# Nanobody design against a ribonuclease P protein

The target is the ribonuclease P protein component from the Microgenomates group.

Target sequence: MLPRLNRLTGKKNFERVEKEGEMFQSQNFGIAFVKREDKKPSRFAFVVSTKISKVAVERNRIKRILREAVRQTLFDLVKGFDVVFLAKLSIMRASTDLMMKEVKKSLRDAKLAR

Starting nanobody, numbered sequentially along the chain: QVQLVESGGGLVQTGGSLRLSCAASGRTSSINYMGWFRQAPGKEREFVSSITWFDDSTFYANSVKGRFTISRDNAKNTVYLQMNSLKAEDTAVYYCAASTKVSPYVPDPSQYNYWGQGTQVTVSS

Structure prediction before any mutation:
């Protein structure tokens, strides 16, 4: 579970990521991100659409794995970003271990974690 | 950061086919959209086709729909434009372009961050 300060919420915040943000591509997800003007903690959201799976239990399992991977990097996170993980269809074939490692590597490669 | 190199241009007769390739190198994980624009002498650069790297969604200008097909190699950072049923009006310099934006307006060249040097396509009678 992510701390409240690290949770991205609010329609306007999501719209800002969409309209002003940039992408970082990984194998099983993309990361949309945008820099804020402040130095407060980075905020994260996790999107698994029904195009990925029509089964809500499966979508929620994927979100929990991605969220836990980010939580494990808390002390290494760069501040001041709004970040949205967007699952790709391929994530349905990825193991838990692969997803966790991929999140950690992608955050470092995108300069969102140290 | 990202370099784009086009290949596959040349001279072809009306009704013929060509396949253009664009290889991306550098920080290619930042690419979200990649595609093609063209510019004929005395005309403005116009959109041809684009593909998203996120889910492979494709986009085409009306003038090429049904004749041109954009694709990419999932294992490589390369985009292809298969051009069939070529017409004299398709004669132009074809430029590869890439965008890092989450939701660009796809036909607008100002939305693309990186550009190749172009490859000439000439369609003769």
């Amino acid at each position: 579970m992510l701390p409240r300060l690290n949770r991205l919420t609010g329609k306007k915040n999501f719209e800002r990521v969409e309209k002003e943000g940039e992408m970082f591509q990984s194998q099983n997800f993309g990361i949309a991100f945008v820099k804020r003007e402040d130095k407060k903690p980075s905020r994260f959201a996790f999107v698994v659409s029904t195009k990925i799976s029509k089964v809500a239990v499966e979508r929620n399992r994927i979100k929990r794995i991605l969220r836990e991977a980010v939580r494990q990097t808390l002390f290494d996170l760069v501040k001041g970003f709004d970040v949205v993980f967007l699952a790709k269809l391929s994530i349905m074939r990825a193991s838990t271990d692969l997803m966790m490692k991929e999140v950690k590597k992608s955050l470092r490669d995108a300069k969102l974690a140290r | 950061q990202v370099q784009l190199v086009e290949s596959g241009g040349g001279l072809v007769q009306t009704g013929g086919s060509l396949r253009l390739s664009c290889a991306a190198s550098g920080r290619t994980s930042s690419i979200n959209y990649m595609g093609w624009f063209r510019q004929a002498p005395g005309k403005e650069r116009e959109f041809v086709s684009s593909i998203t790297w996120f889910d492979d969604s494709t986009f085409y200008a009306n003038s090429v729909k049904g004749r041109f097909t954009i694709s990419r190699d999932n294992a490589k950072n390369t985009v292809y434009l298969q051009m069939n049923s070529l017409k004299a009006e398709d004669t132009a310099v074809y430029y590869c372009a890439a965008s890092t934006k989450v939701s660009p307006y796809v036909p607008d060249p100002s939305q693309y961050n990186y550009w190749g040097q172009g490859t000439q396509v000439t369609v003769s009678s």

All structures here are computed, and every effect on binding is inferred from those models rather than measured.

## Trial 1: W53T

W53, in the binder's CDR2, rests against target Q25. If you tried W53T, what would you predict for binding?

A steep predicted decline. No reliable bound structure emerges, perhaps because threonine cannot replace the broad surface of tryptophan. The starting design remains the parent sequence.

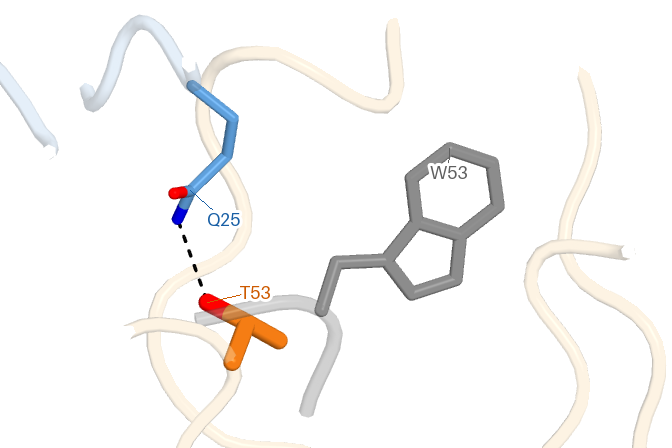
W53T beside target Q25, with the old side chain gray, the new one orange and target residues blue. Dashes in these pictures mark polar contacts in a single prediction; the text counts only contacts that most of the models share.

## Trial 2: V102A

Binder V102, in CDR3, nestles among target E18, G21, E22, M23 and A32, and forms a backbone hydrogen bond with G21. Does V102A push predicted affinity up or down?

Down, by a lot. The complex cannot be modelled with confidence. Losing two methyl groups probably leaves this niche underfilled.

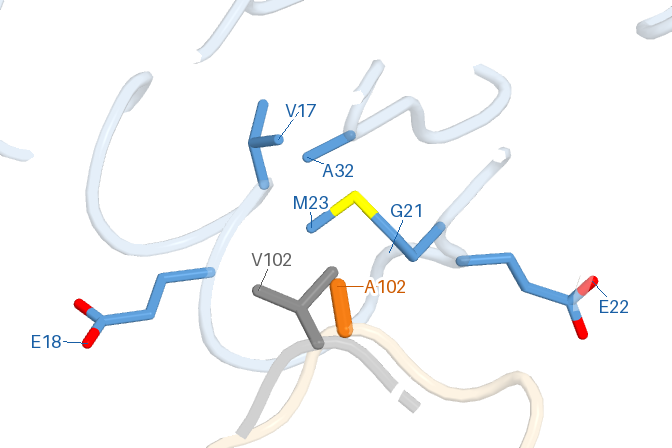
V102A among target V17, E18, G21, E22, M23 and A32.

## Trial 3: F54Y

F54, in the binder's CDR2, lies against target G30, L86 and K88. Give a verdict on F54Y: tighter, looser or the same predicted binding?

Much looser, as modelled. Tyrosine keeps L86 and K88 but loses G30. The added hydroxyl may be hard to accommodate on this largely nonpolar patch.

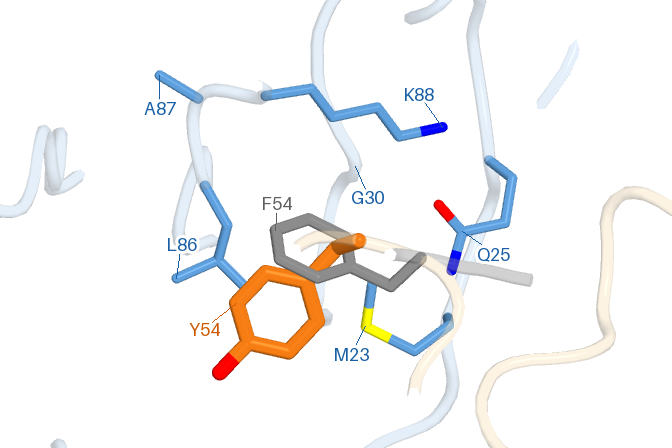
F54Y near target G30, L86 and K88.

## Trial 4: S29G

Binder S29, in CDR1, touches target F24 and pairs with Q25 through a backbone hydrogen bond. Should S29G be a priority when choosing binders to make?

No, predicted binding falls sharply. The binder's placement becomes uncertain. Glycine offers F24 no side chain, and its flexibility may loosen the backbone pairing.

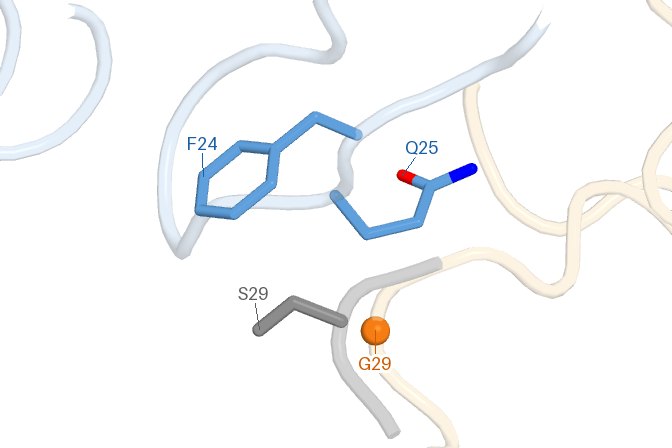
S29G beside target F24 and Q25.

## Trial 5: N32G

N32, in the binder's CDR1, sits against target M23 and hydrogen-bonds to Q25. What outcome would you anticipate from modelling N32G?

A large decline in predicted binding. Glycine only grazes M23 and loses the Q25 bond, while binder T100 loses its hydrogen bond to target E22. Asparagine may therefore help position the wider interface.

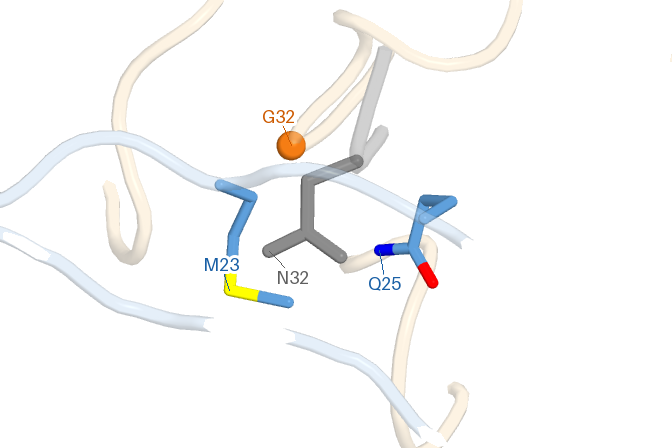
N32G beside target M23 and Q25.

## Trial 6: K101M

Binder K101, in CDR3, only brushes target G21 and M23. Would you expect K101M to move computed affinity up or down?

Far down, with no dependable model of the complex. Lysine's slight contacts do not explain this. Its positive charge might suit the nearby target glutamates, or it might support the loop's shape.

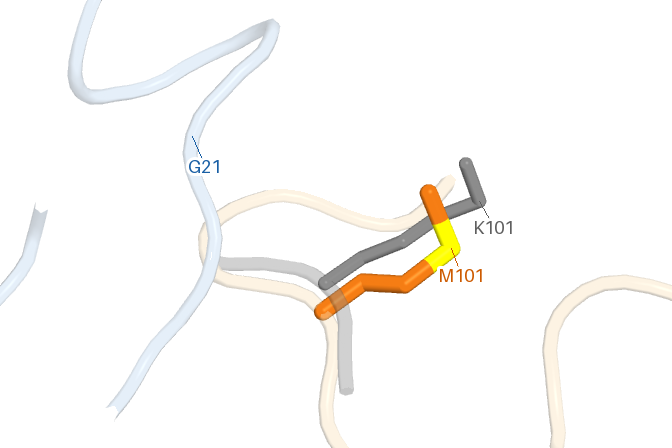
K101M near target G21.

## Trial 7: F54D

F54D puts a short, acidic side chain where the binder's ring meets target G30, L86 and K88. Is modelled binding tighter, looser or the same?

Far looser in the prediction, which settles on no clear binding arrangement. Any attraction to K88 apparently cannot repay the lost nonpolar packing.

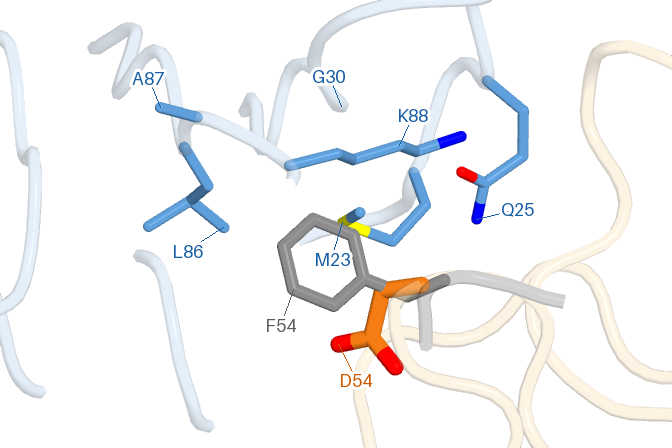
F54D, overlaid on the parent's pose, near target G30, L86 and K88.

## Trial 8: F54H

F54H offers a smaller, more polar ring in place of the binder's contact with target G30, L86 and K88. Do the predictions make it worth prioritizing?

No, computed binding drops heavily. Histidine only skims target Q25 and K88, suggesting that aromatic character alone is not enough.

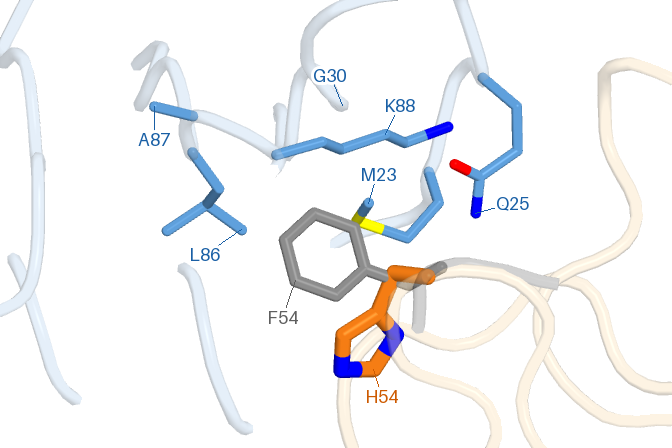
F54H near target Q25, G30, L86 and K88.

## Trial 9: S29T

S29T adds a methyl group to the binder serine that touches target F24 and backbone-bonds to Q25. What would you predict for binding?

Essentially no predicted change. Threonine keeps both interactions, so the methyl seems to fit without benefit. The parent sequence retains serine.

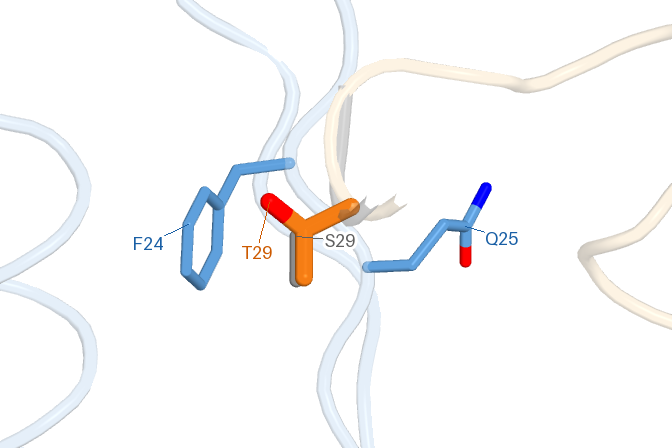
S29T beside target F24 and Q25.

## Trial 10: N32S

N32S shortens the binder side chain that meets target M23 and hydrogen-bonds to Q25, while keeping it polar. Which way does predicted affinity go?

Down, substantially. Serine still rests on M23 but makes no bond to Q25, probably for lack of reach. Together with N32G, this suggests that the hydrogen bond matters.

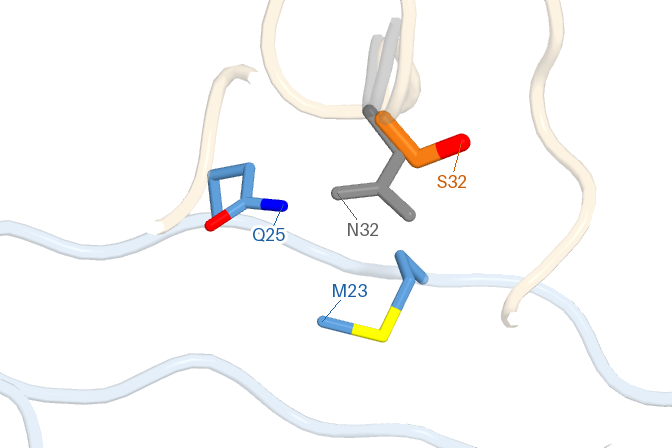
N32S beside target M23 and Q25.

## Trial 11: S29I

S29I brings a larger, nonpolar side chain to the binder position that touches target F24 and pairs with Q25. What is your verdict: tighter, looser or the same?

Predicted binding is much looser. Both interactions persist, so the contacts do not explain the drop. Since threonine is tolerated, isoleucine may simply be too bulky.

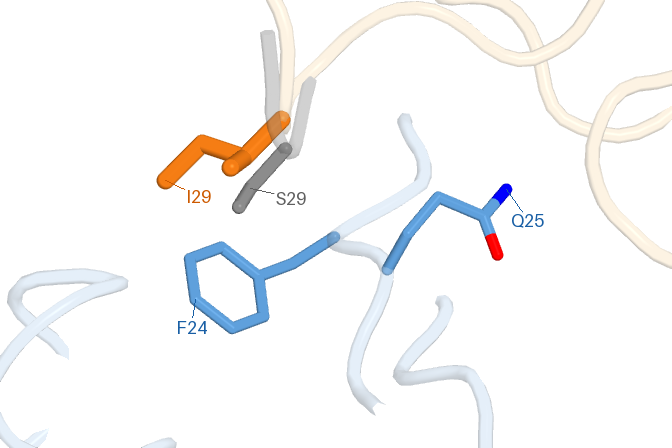
S29I beside target F24 and Q25.

## Trial 12: F54N

F54N swaps the binder ring lying on target G30, L86 and K88 for a small, neutral amide. Should it go high on the list to make?

No, predicted binding falls, though less than with the earlier changes here. Asparagine leaves that patch and makes only glancing contact with target M23 and Q25. Lost packing probably explains the decline, but not why it is milder.

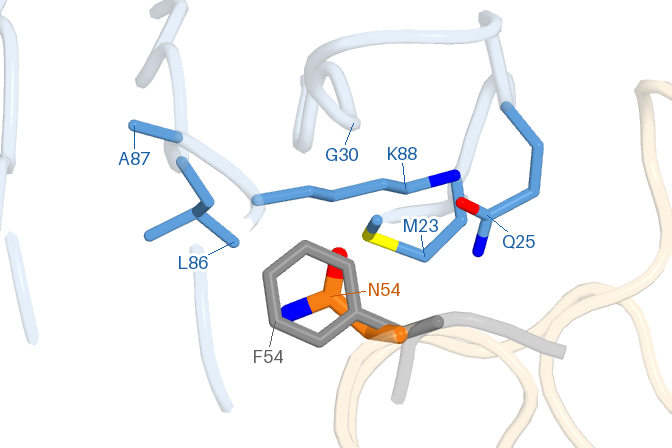
F54N near target M23, Q25, G30, L86 and K88.

## Trial 13: S103D

Binder S103, in CDR3, makes faint contact with target E18. If you modelled S103D, what outcome would you anticipate?

A marked decline in predicted binding, with no trustworthy bound structure. Repulsion between the new aspartate and E18 is a plausible cause.

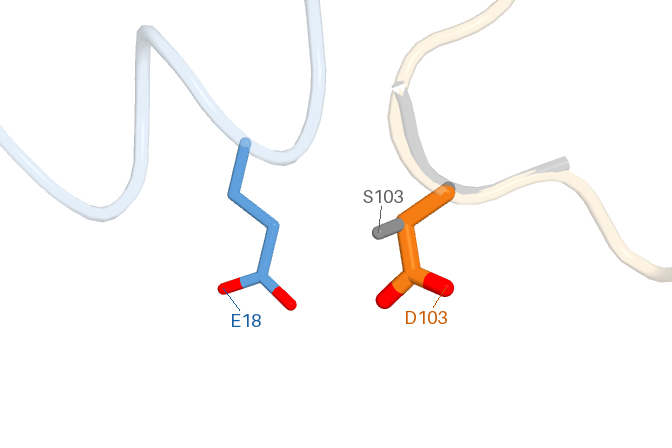
S103D, overlaid on the parent's pose, near target E18.

## Trial 14: S29A

S29A removes the hydroxyl from the binder residue that touches target F24 and backbone-bonds to Q25. Does it push modelled affinity up or down?

Up, in the prediction. The contacts are unchanged, so the reason is an inference: a lone methyl may suit the F24 ring better than serine does, without isoleucine's bulk or glycine's flexibility. S29A joins the parent sequence.

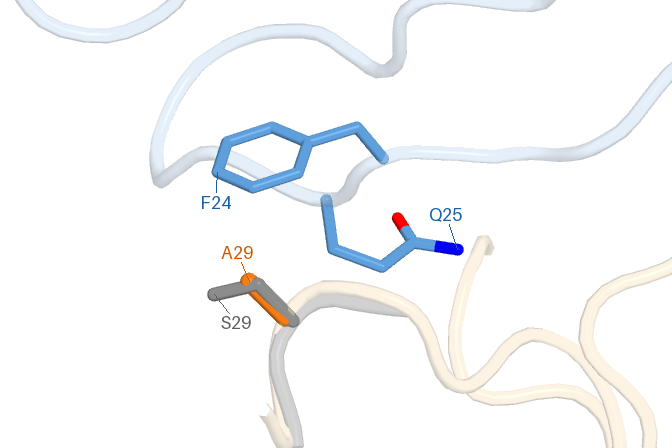
S29A beside target F24 and Q25.

## Trial 15: F54I

In the new parent sequence, binder F54 meets target M23 as well as G30, L86 and K88. With F54I, is predicted binding tighter, looser or the same?

Looser, as computed. Isoleucine holds L86 and K88 but misses M23 and G30. Binder W53 regains packing against target Q25, which had lapsed in this parent, without making up the loss. The patch seems to favor phenylalanine's flat shape as well as its nonpolar character.

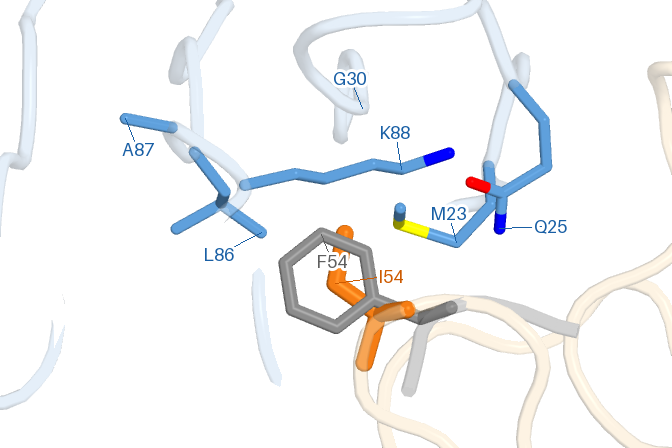
F54I near target M23, G30, L86 and K88.

## Trial 16: F54E

F54E places a longer acid than aspartate where the binder's ring covers target M23, G30, L86 and K88. Would you prioritize it?

No, predicted binding falls steeply, and the binder finds no convincing position. As with aspartate, a charge seems a poor substitute for nonpolar surface, even near K88.

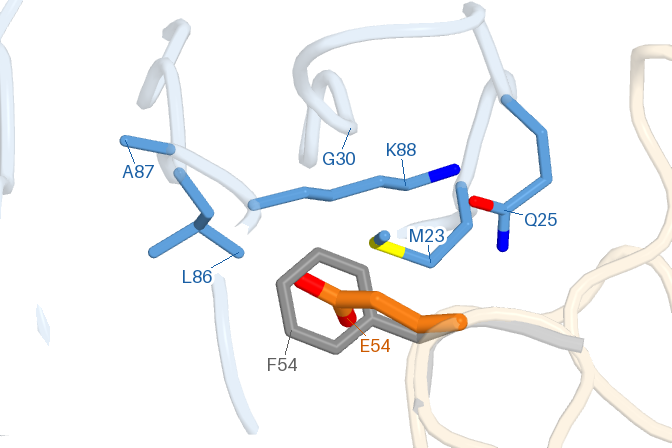
F54E, overlaid on the parent's pose, near target M23, G30, L86 and K88.

## Trial 17: S30I

Binder S30, in CDR1, lightly touches target M23. What would you predict for binding with S30I?

A predicted improvement. Isoleucine brushes both M23 and F24 on the target. It may add some nonpolar cover, although such light contacts are only a partial explanation. S30I joins S29A in the parent sequence.

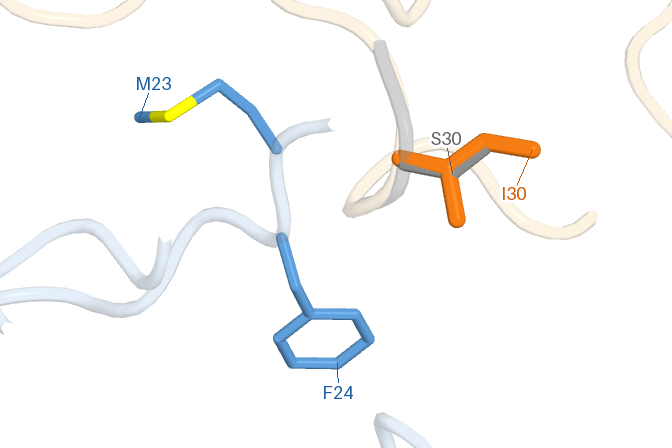
S30I beside target M23 and F24.

## Trial 18: V102K

V102K puts a long, positive side chain where the binder's valine sits among target E18, G21, E22, M23 and A32 and backbone-bonds to G21. Does predicted affinity go up or down?

Sharply down, and the modelled complex is no longer reliable. Despite the nearby glutamates, lysine is probably too long and too polar for this niche. The parent sequence keeps valine.

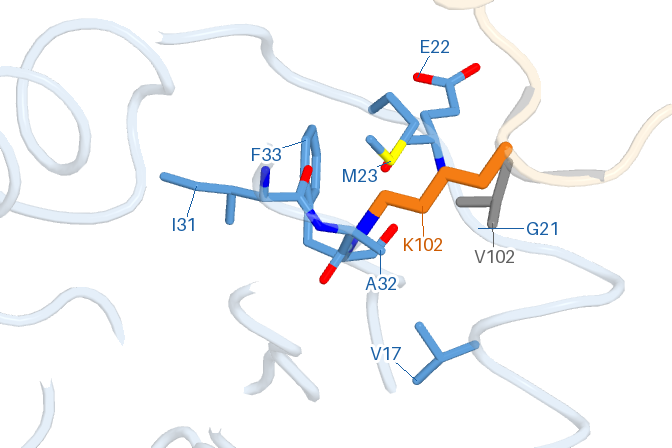
V102K, overlaid on the parent's pose, near target V17, G21, E22, M23 and A32.

## The final design

The best design overall carries S29A+S30I. It is predicted to bind far better than the starting nanobody, and its interface is modelled with confidence.

Final sequence: QVQLVESGGGLVQTGGSLRLSCAASGRTAIINYMGWFRQAPGKEREFVSSITWFDDSTFYANSVKGRFTISRDNAKNTVYLQMNSLKAEDTAVYYCAASTKVSPYVPDPSQYNYWGQGTQVTVSS

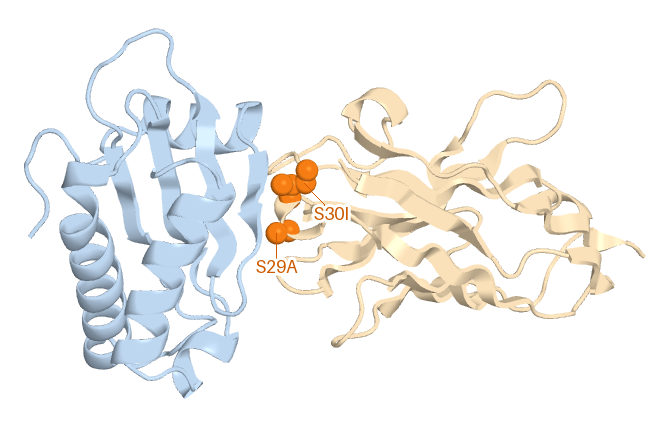
The final complex, with the target pale blue, the binder pale orange and the side chains that differ from the start as orange spheres.

## What this target wants from a binder

The predictions favor a binder that lines up along the target strand from E22 to Q25 and the adjoining G21. Binder A29 and I31 hydrogen-bond to Q25 through their backbones, while T100 and V102 pair with the backbones of target M23 and G21. Binder T100 also bonds to target E22, and binder R27 to the backbone of target D109, though no trial changes R27, I31 or T100.

Three binder side chains appear central. Position 32 favors asparagine, which reaches target Q25 where glycine and serine do not. Position 54 favors phenylalanine, spread over target M23, G30, L86 and K88, above every aromatic, polar, acidic or aliphatic replacement tried. Position 102 favors valine, with alanine seemingly too small and lysine ill-fitting.

Beside target M23 and F24, the models prefer a small side chain at binder position 29, with alanine the best tried, and isoleucine over serine at position 30. They also favor keeping binder W53, K101 and S103 despite their modest contacts. Avoid glycine or isoleucine at position 29, an acid facing target E18, and trading nonpolar packing for a charge just because an opposite charge lies nearby.